# Fitting a nanobody to a glutaredoxin

The surface our nanobody covers is a cysteine-containing loop, the helix that follows it and the neighbouring loops of a glutaredoxin from Vibrionaceae.

Target sequence: MKRITLYMGPRCPHCEAAKAYLDKKGLRYRVVDTATPKGKKLLAATGSRGVPVICIGDTTLRGFSPKAVEKALKGE

Starting nanobody: QVQLQESGGGSVQAGGSLKLSCAASGRTFSEYVMGWFRQAPGQDREFVATILTDGSTFYADSVKGRFTISRDNAKNTGYLQMNSLKPEDTAVYYCAANPAAGGGGFDYVIYWGQGTQVTVSS

Backbone model:
């Protein structure tokens, strides 16, 4: 049971793809809105300078790729 | 920088079809994630569809099964095939693009077209 956090901004095509993918897979996830000061600070703490960022357990994915997400979900 | 221009909008009867195009100029289109958003009068701009650089596609629930996003990187053009159109699909449709590789910093650069009007009559 891995925790999933999606860091996204408004009106971001790549972010919307990530969100749609997670929804299609039926995965539960938390959204961090990087348009807010708190969200920007949380994003910076991940080491990334842009969105989307997807944290799956201990893995931080910069950008969204279906293959990378599937690999992270299967990994230990 | 990249510049985007939509075309293909117009008026159709409910049940009809339209195909929108998004022509990109400037930088290499193949390095960009591309999507379509739409805005009806008095509403916020809403997500319609996205296509990744690897060809993977994603859709808003309201358009699944009716709309198909595609791209032709050789022509630097994205497309939105809209079938089984409904009056609630009436909106200005915007093409949007952003780099697939992170742009650095919090201010993610998104390029937008000027929009093309789609009107669906009952």

Numbering runs sequentially along each chain, without an antibody scheme. Framework and CDR residues gather around target P13, while CDR2 extends towards target Y21 and F64. Every structure and binding outcome here comes from computer prediction rather than measurement. Each candidate modifies the working design, the best one so far.

## Candidate 1

What happens when the nanobody receives T50I and G104Q?

Prediction: It binds far more weakly. T50 in CDR2 hydrogen-bonds to the backbone of target P13, which isoleucine's side chain cannot do, while G104 only grazes target R49. No reliable complex emerges, so neither substitution can be singled out.

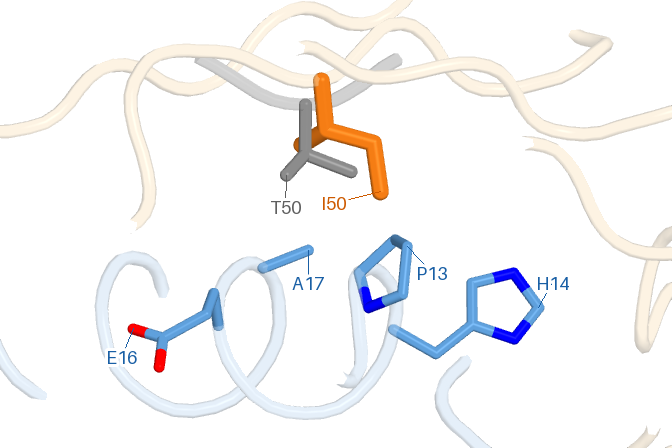
T50I beside target P13, H14, E16 and A17, with the old side chain gray, the new one orange and target residues blue. Dashes in these pictures mark polar contacts in a single prediction; the text follows the consensus of the predictions, so the two can differ.

## Candidate 2

How about F58V in CDR2 with F106L in CDR3?

Prediction: This pair is expected to bind more weakly. F58 spans target A17, A20, Y21 and F64, whereas valine reaches only the alanines. Losing both aromatic partners probably outweighs L106's closer contact with target R49.

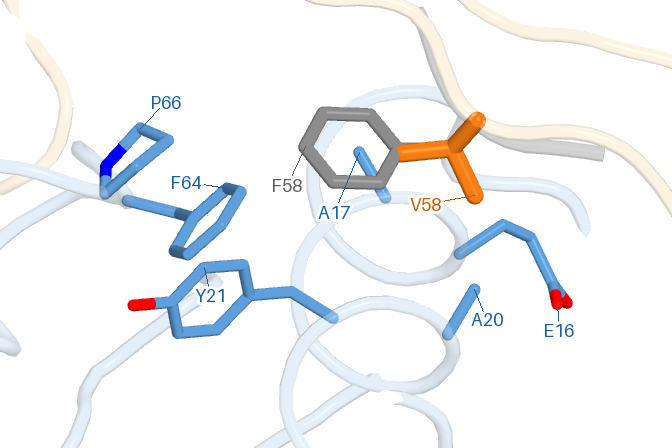
F58V with target A17, A20, Y21 and F64.

## Candidate 3

What do V33N and S56L do?

Prediction: The nanobody binds much more weakly, with no dependable placement. V33 in CDR1 rests against target P13 and H14, where a polar amide may be costly to bury. S56 only brushes target P66, but its replacement could also contribute.

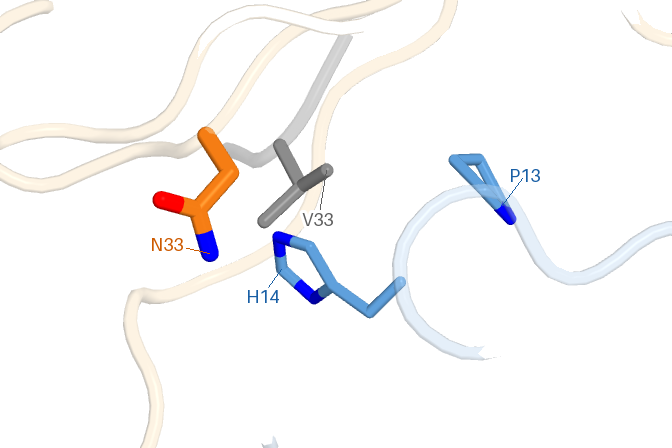
V33N beside target P13 and H14.

## Candidate 4

What if CDR3 takes F106V and Y108S?

Prediction: The candidate binds more tightly, and both substitutions enter the working design. Y108 gives up packing and a hydrogen bond to the backbone of target V51, leaving serine to skim that loop. Position 106 loses its faint contact with target R49. These losses do not explain the gain.

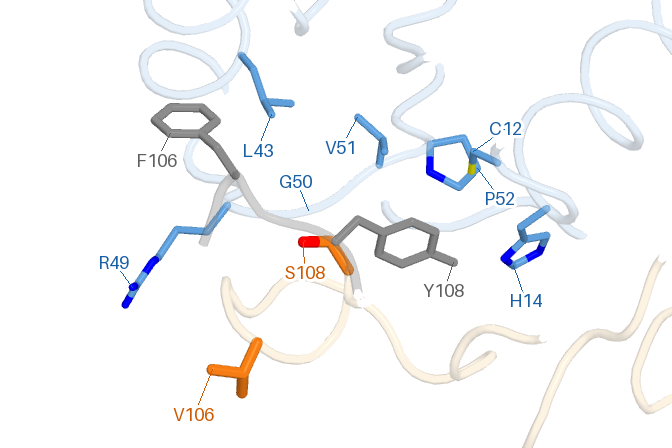
Y108S and F106V near target R49, G50 and V51.

## Candidate 5

Where do F58Y and A100H take us?

Prediction: The nanobody is modelled to bind more weakly. Tyrosine keeps phenylalanine's partners, H100 settles against target H14, and L52 gains target A17. However, T50 and A96 lose their packing against target P13, which may matter more.

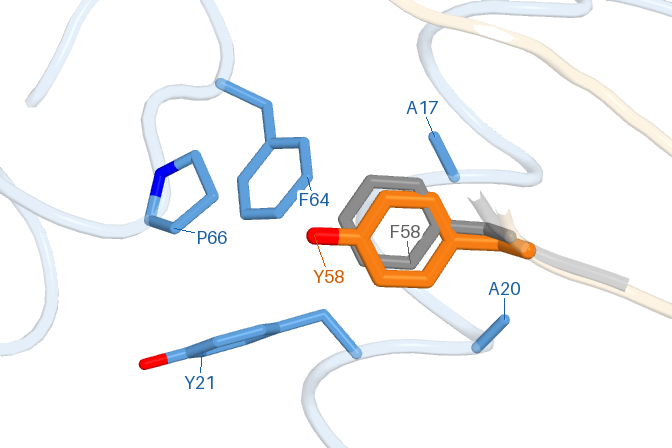
F58Y among target A17, A20, Y21 and F64.

## Candidate 6

What follows from G35E and G103L?

Prediction: This candidate binds far more weakly and finds no convincing orientation. G35 lies just within reach of target P13, and G103 of target G50. Larger side chains may crowd these spots or restrict the backbone.

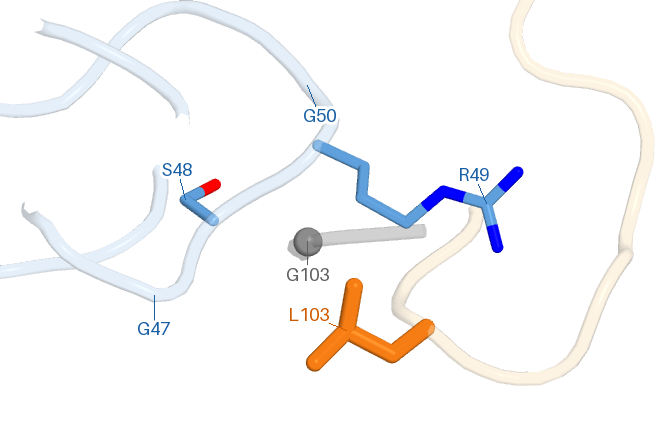
G103L laid onto the working design's pose, near target S48, R49 and G50.

## Candidate 7

How does the nanobody respond to N98M, D107S and V109E?

Prediction: It binds far more tightly, and all three substitutions carry forward. N98 by now only grazes target C12, P13 and H14, while methionine packs against all three. Its flexible, nonpolar chain plausibly suits this patch of sulfur and rings. S107 gains a light touch on target V51, and position 109 has no lasting contact before or after. Their contributions cannot be separated.

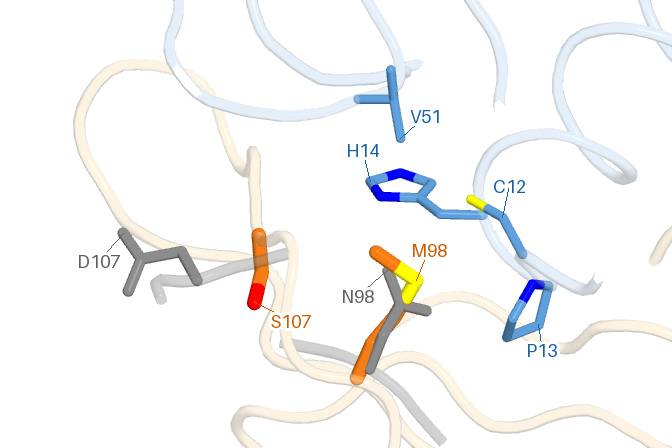
N98M and D107S with target C12, P13, H14 and V51.

## Candidate 8

What would you expect from P99Y and A101G?

Prediction: The result binds more tightly and becomes the working design. Neither position holds a target contact before or after, but G104 gains a hydrogen bond with target F64, backbone to backbone. Removing a proline and adding a glycine may let CDR3 settle differently.

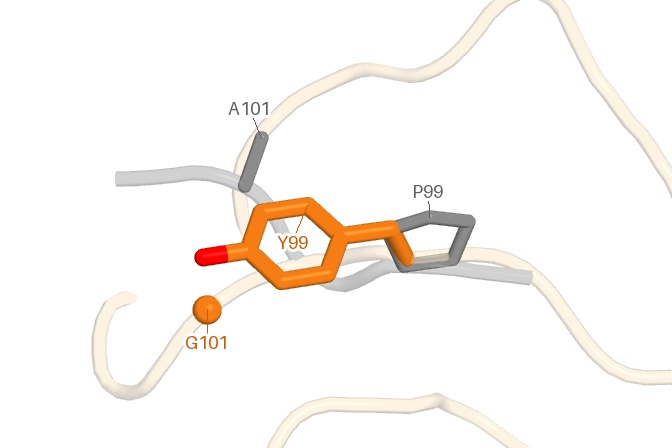
P99Y and A101G, with no target residue close enough to draw.

## Candidate 9

What about A96T with M98N?

Prediction: Together they make the nanobody bind much more weakly. Threonine scarcely reaches target P13, where alanine sits snugly, and asparagine keeps only traces of methionine's contacts. Framework F37 also loses target C12 and E16. This patch appears to prefer closely fitted nonpolar groups.

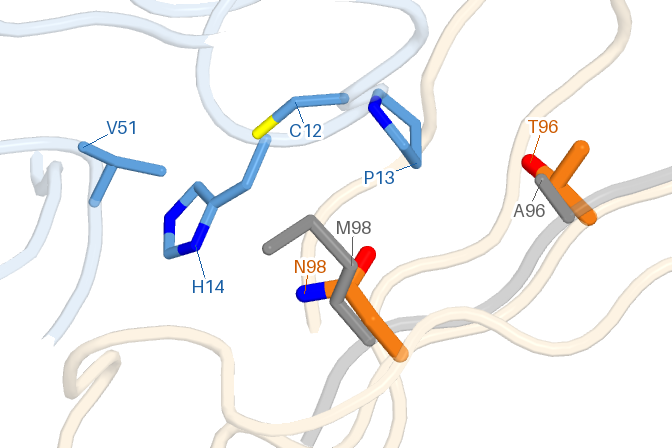
M98N and A96T beside target C12, P13 and H14.

## Candidate 10

How do V33H and T50F fare?

Prediction: The candidate binds far more weakly, and its placement is uncertain. V33 lies against target H14, and T50 against target P13 and A17. Rings may be too bulky here, and phenylalanine also lacks threonine's hydrogen-bonding hydroxyl.

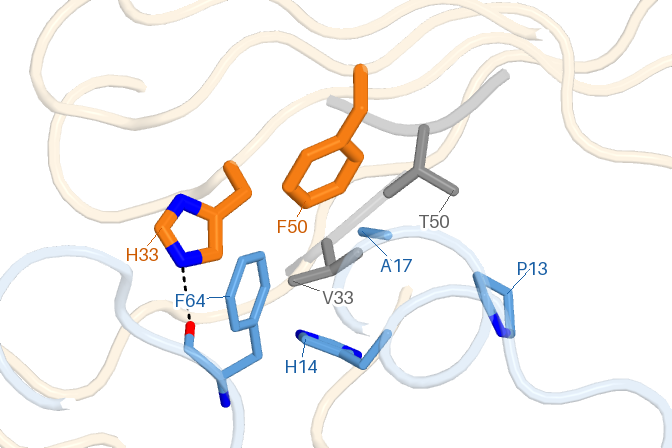
T50F and V33H near target P13, H14 and A17.

## Candidate 11

Suppose we combine G35S and F58M: what then?

Prediction: The nanobody binds much more weakly. Serine adds bulk near target P13, and methionine replaces the flat ring that meets target Y21 and F64. Either could disturb the fit, but there is no trustworthy structure to consult.

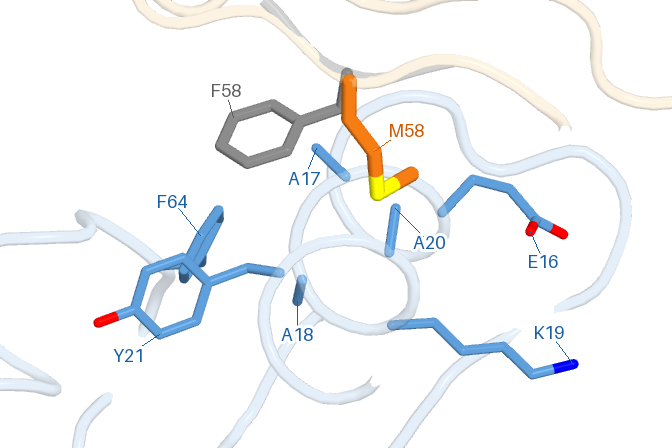
F58M laid onto the working design's pose, near target A17, A20, Y21 and F64.

## Candidate 12

What comes of D54R, F58Y and S107P?

Prediction: This trio is computed to bind far more weakly. In the working design, S107 shares a backbone hydrogen bond with target V51. Proline, which has no backbone NH, meets target R49 instead, and G104's bond to target F64 also disappears. Y58 keeps the same partners and R54 loses only a glancing contact with target P66, so disruption of CDR3 is a plausible cause.

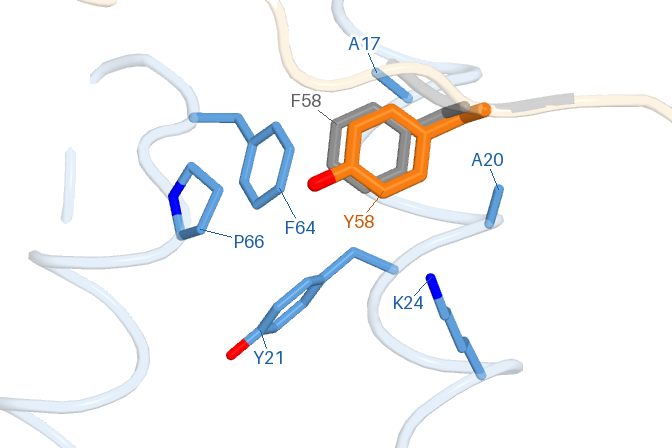
F58Y beside target A17, A20, Y21, K24 and F64.

## Candidate 13

What is the effect of M98Y and G104E?

Prediction: The candidate binds much more weakly. Tyrosine retains methionine's partners and adds a hydrogen bond to the backbone of target V51, while E104 leans on target R62. Yet the backbone bonds from position 104 to target F64 and from G105 to target H14 vanish, apparently a poor trade.

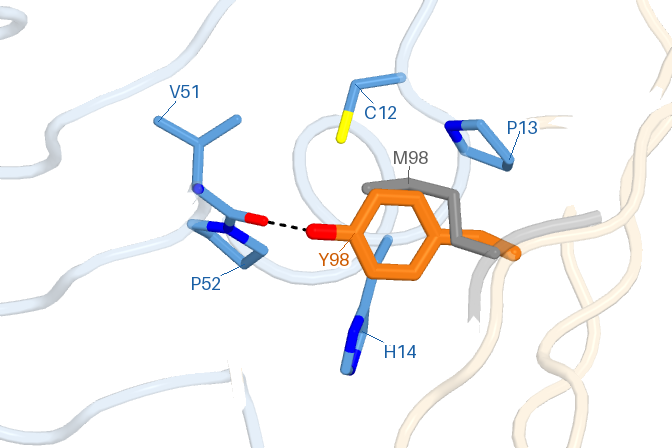
M98Y with target C12, P13, H14 and V51.

## Candidate 14

Where do V33F, M98E and S107D lead?

Prediction: The nanobody binds far more weakly, without a credible docked arrangement. The substitutions put a large ring where valine meets target H14, and acidic groups where M98 covers target C12 and S107 bonds to target V51. Crowding and buried charge are both possible explanations.

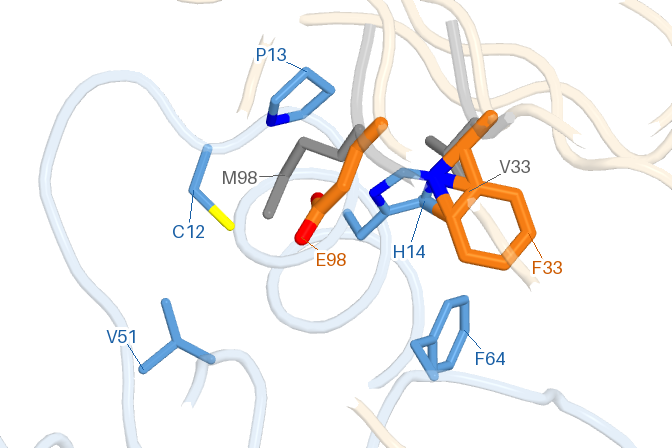
M98E and V33F near target C12, P13 and H14.

## Candidate 15

What changes with G104M and S107W?

Prediction: This version binds more weakly. Both positions lose their backbone bonds, to target F64 and V51 respectively. Methionine merely brushes target R62 and tryptophan rests on target R49, suggesting that added bulk displaces the loop.

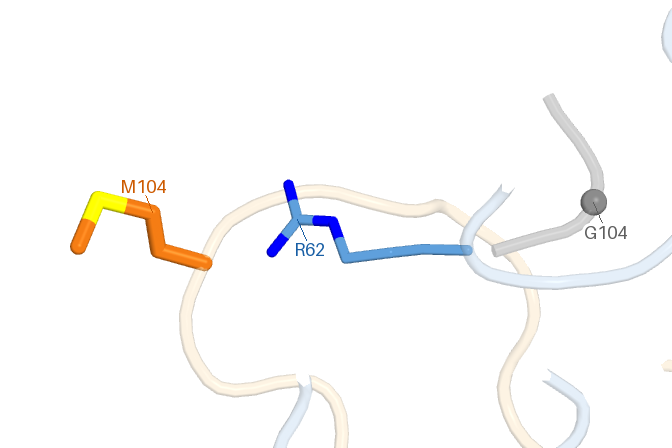
G104M near target R62, with the old binder laid onto the new pose.

## Candidate 16

How would G35Y, G103D and G105Y behave?

Prediction: The candidate binds far more weakly, and no clear complex forms. G35 sits near target P13 and G103 near target S65, while the G105 backbone bonds to target H14. Some of these sites may need glycine's small size or flexibility.

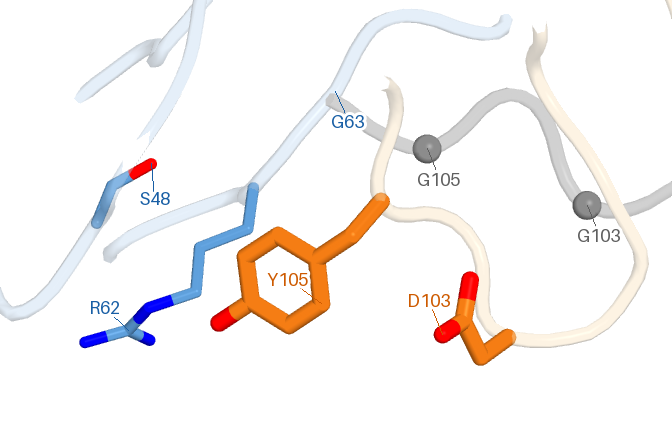
G105Y and G103D laid onto the working design's pose, near target S48, R62 and G63.

## Candidate 17

What do T50V and G105N bring?

Prediction: The nanobody binds more weakly. Valine, similar in shape to threonine, preserves packing against target P13 and A17 but loses the hydrogen bond. N105 loses glycine's bond to target H14, and F37 parts from target C12 and E16. Either missing bond could contribute.

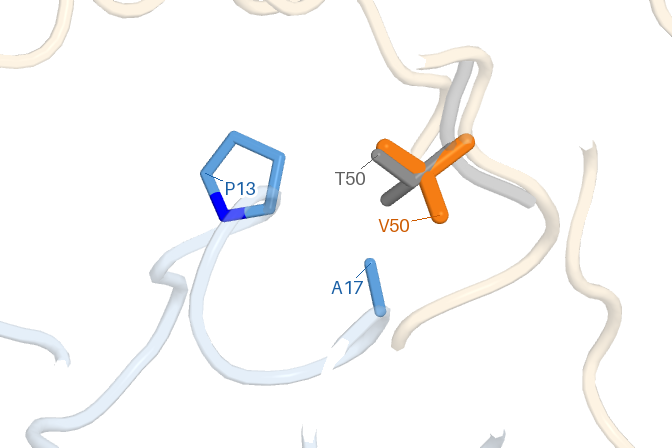
T50V beside target P13 and A17.

## What this target wants

The best design is candidate 8, predicted to bind far more tightly than the start. It carries N98M, P99Y, A101G, F106V, D107S, Y108S and V109E.

Final sequence: QVQLQESGGGSVQAGGSLKLSCAASGRTFSEYVMGWFRQAPGQDREFVATILTDGSTFYADSVKGRFTISRDNAKNTGYLQMNSLKPEDTAVYYCAAMYAGGGGGVSSEIYWGQGTQVTVSS

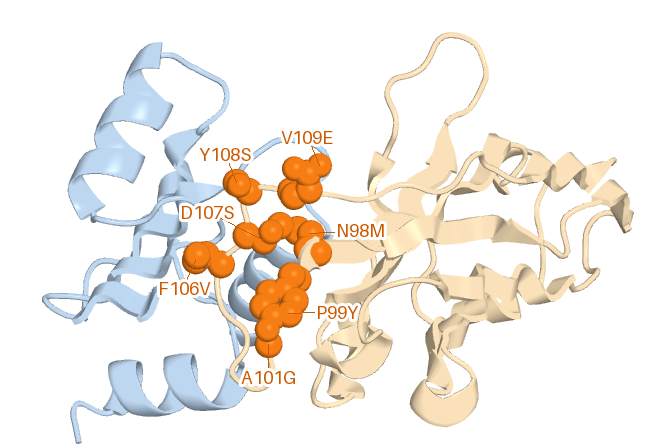
The whole final complex, with the target pale blue, the binder pale orange and side chains that differ from the start as orange spheres.

The predictions favor a close, mostly nonpolar fit around target C12, P13 and H14. The nanobody supplies compact V33 and A96, flexible M98, and T50 with its hydroxyl, supported by F37 and I110. Phenylalanine at 58 reaches target Y21 and F64, while L52 meets target F64 and P66. Framework F47 and W112 cover target E16 and R11, respectively.

In CDR3, the predictions favor small residues whose backbones can approach the target: G104, G105 and S107 bond to target F64, H14 and V51. Between them, V106 now nestles against target G50, V51 and R62.

Because substitutions always come in groups, rules for single positions remain inferences. Still, the predictions argue against enlarging G35, placing polar or bulky groups at 33, removing the hydroxyl at 50, and trading CDR3's backbone hydrogen bonds for larger side chains.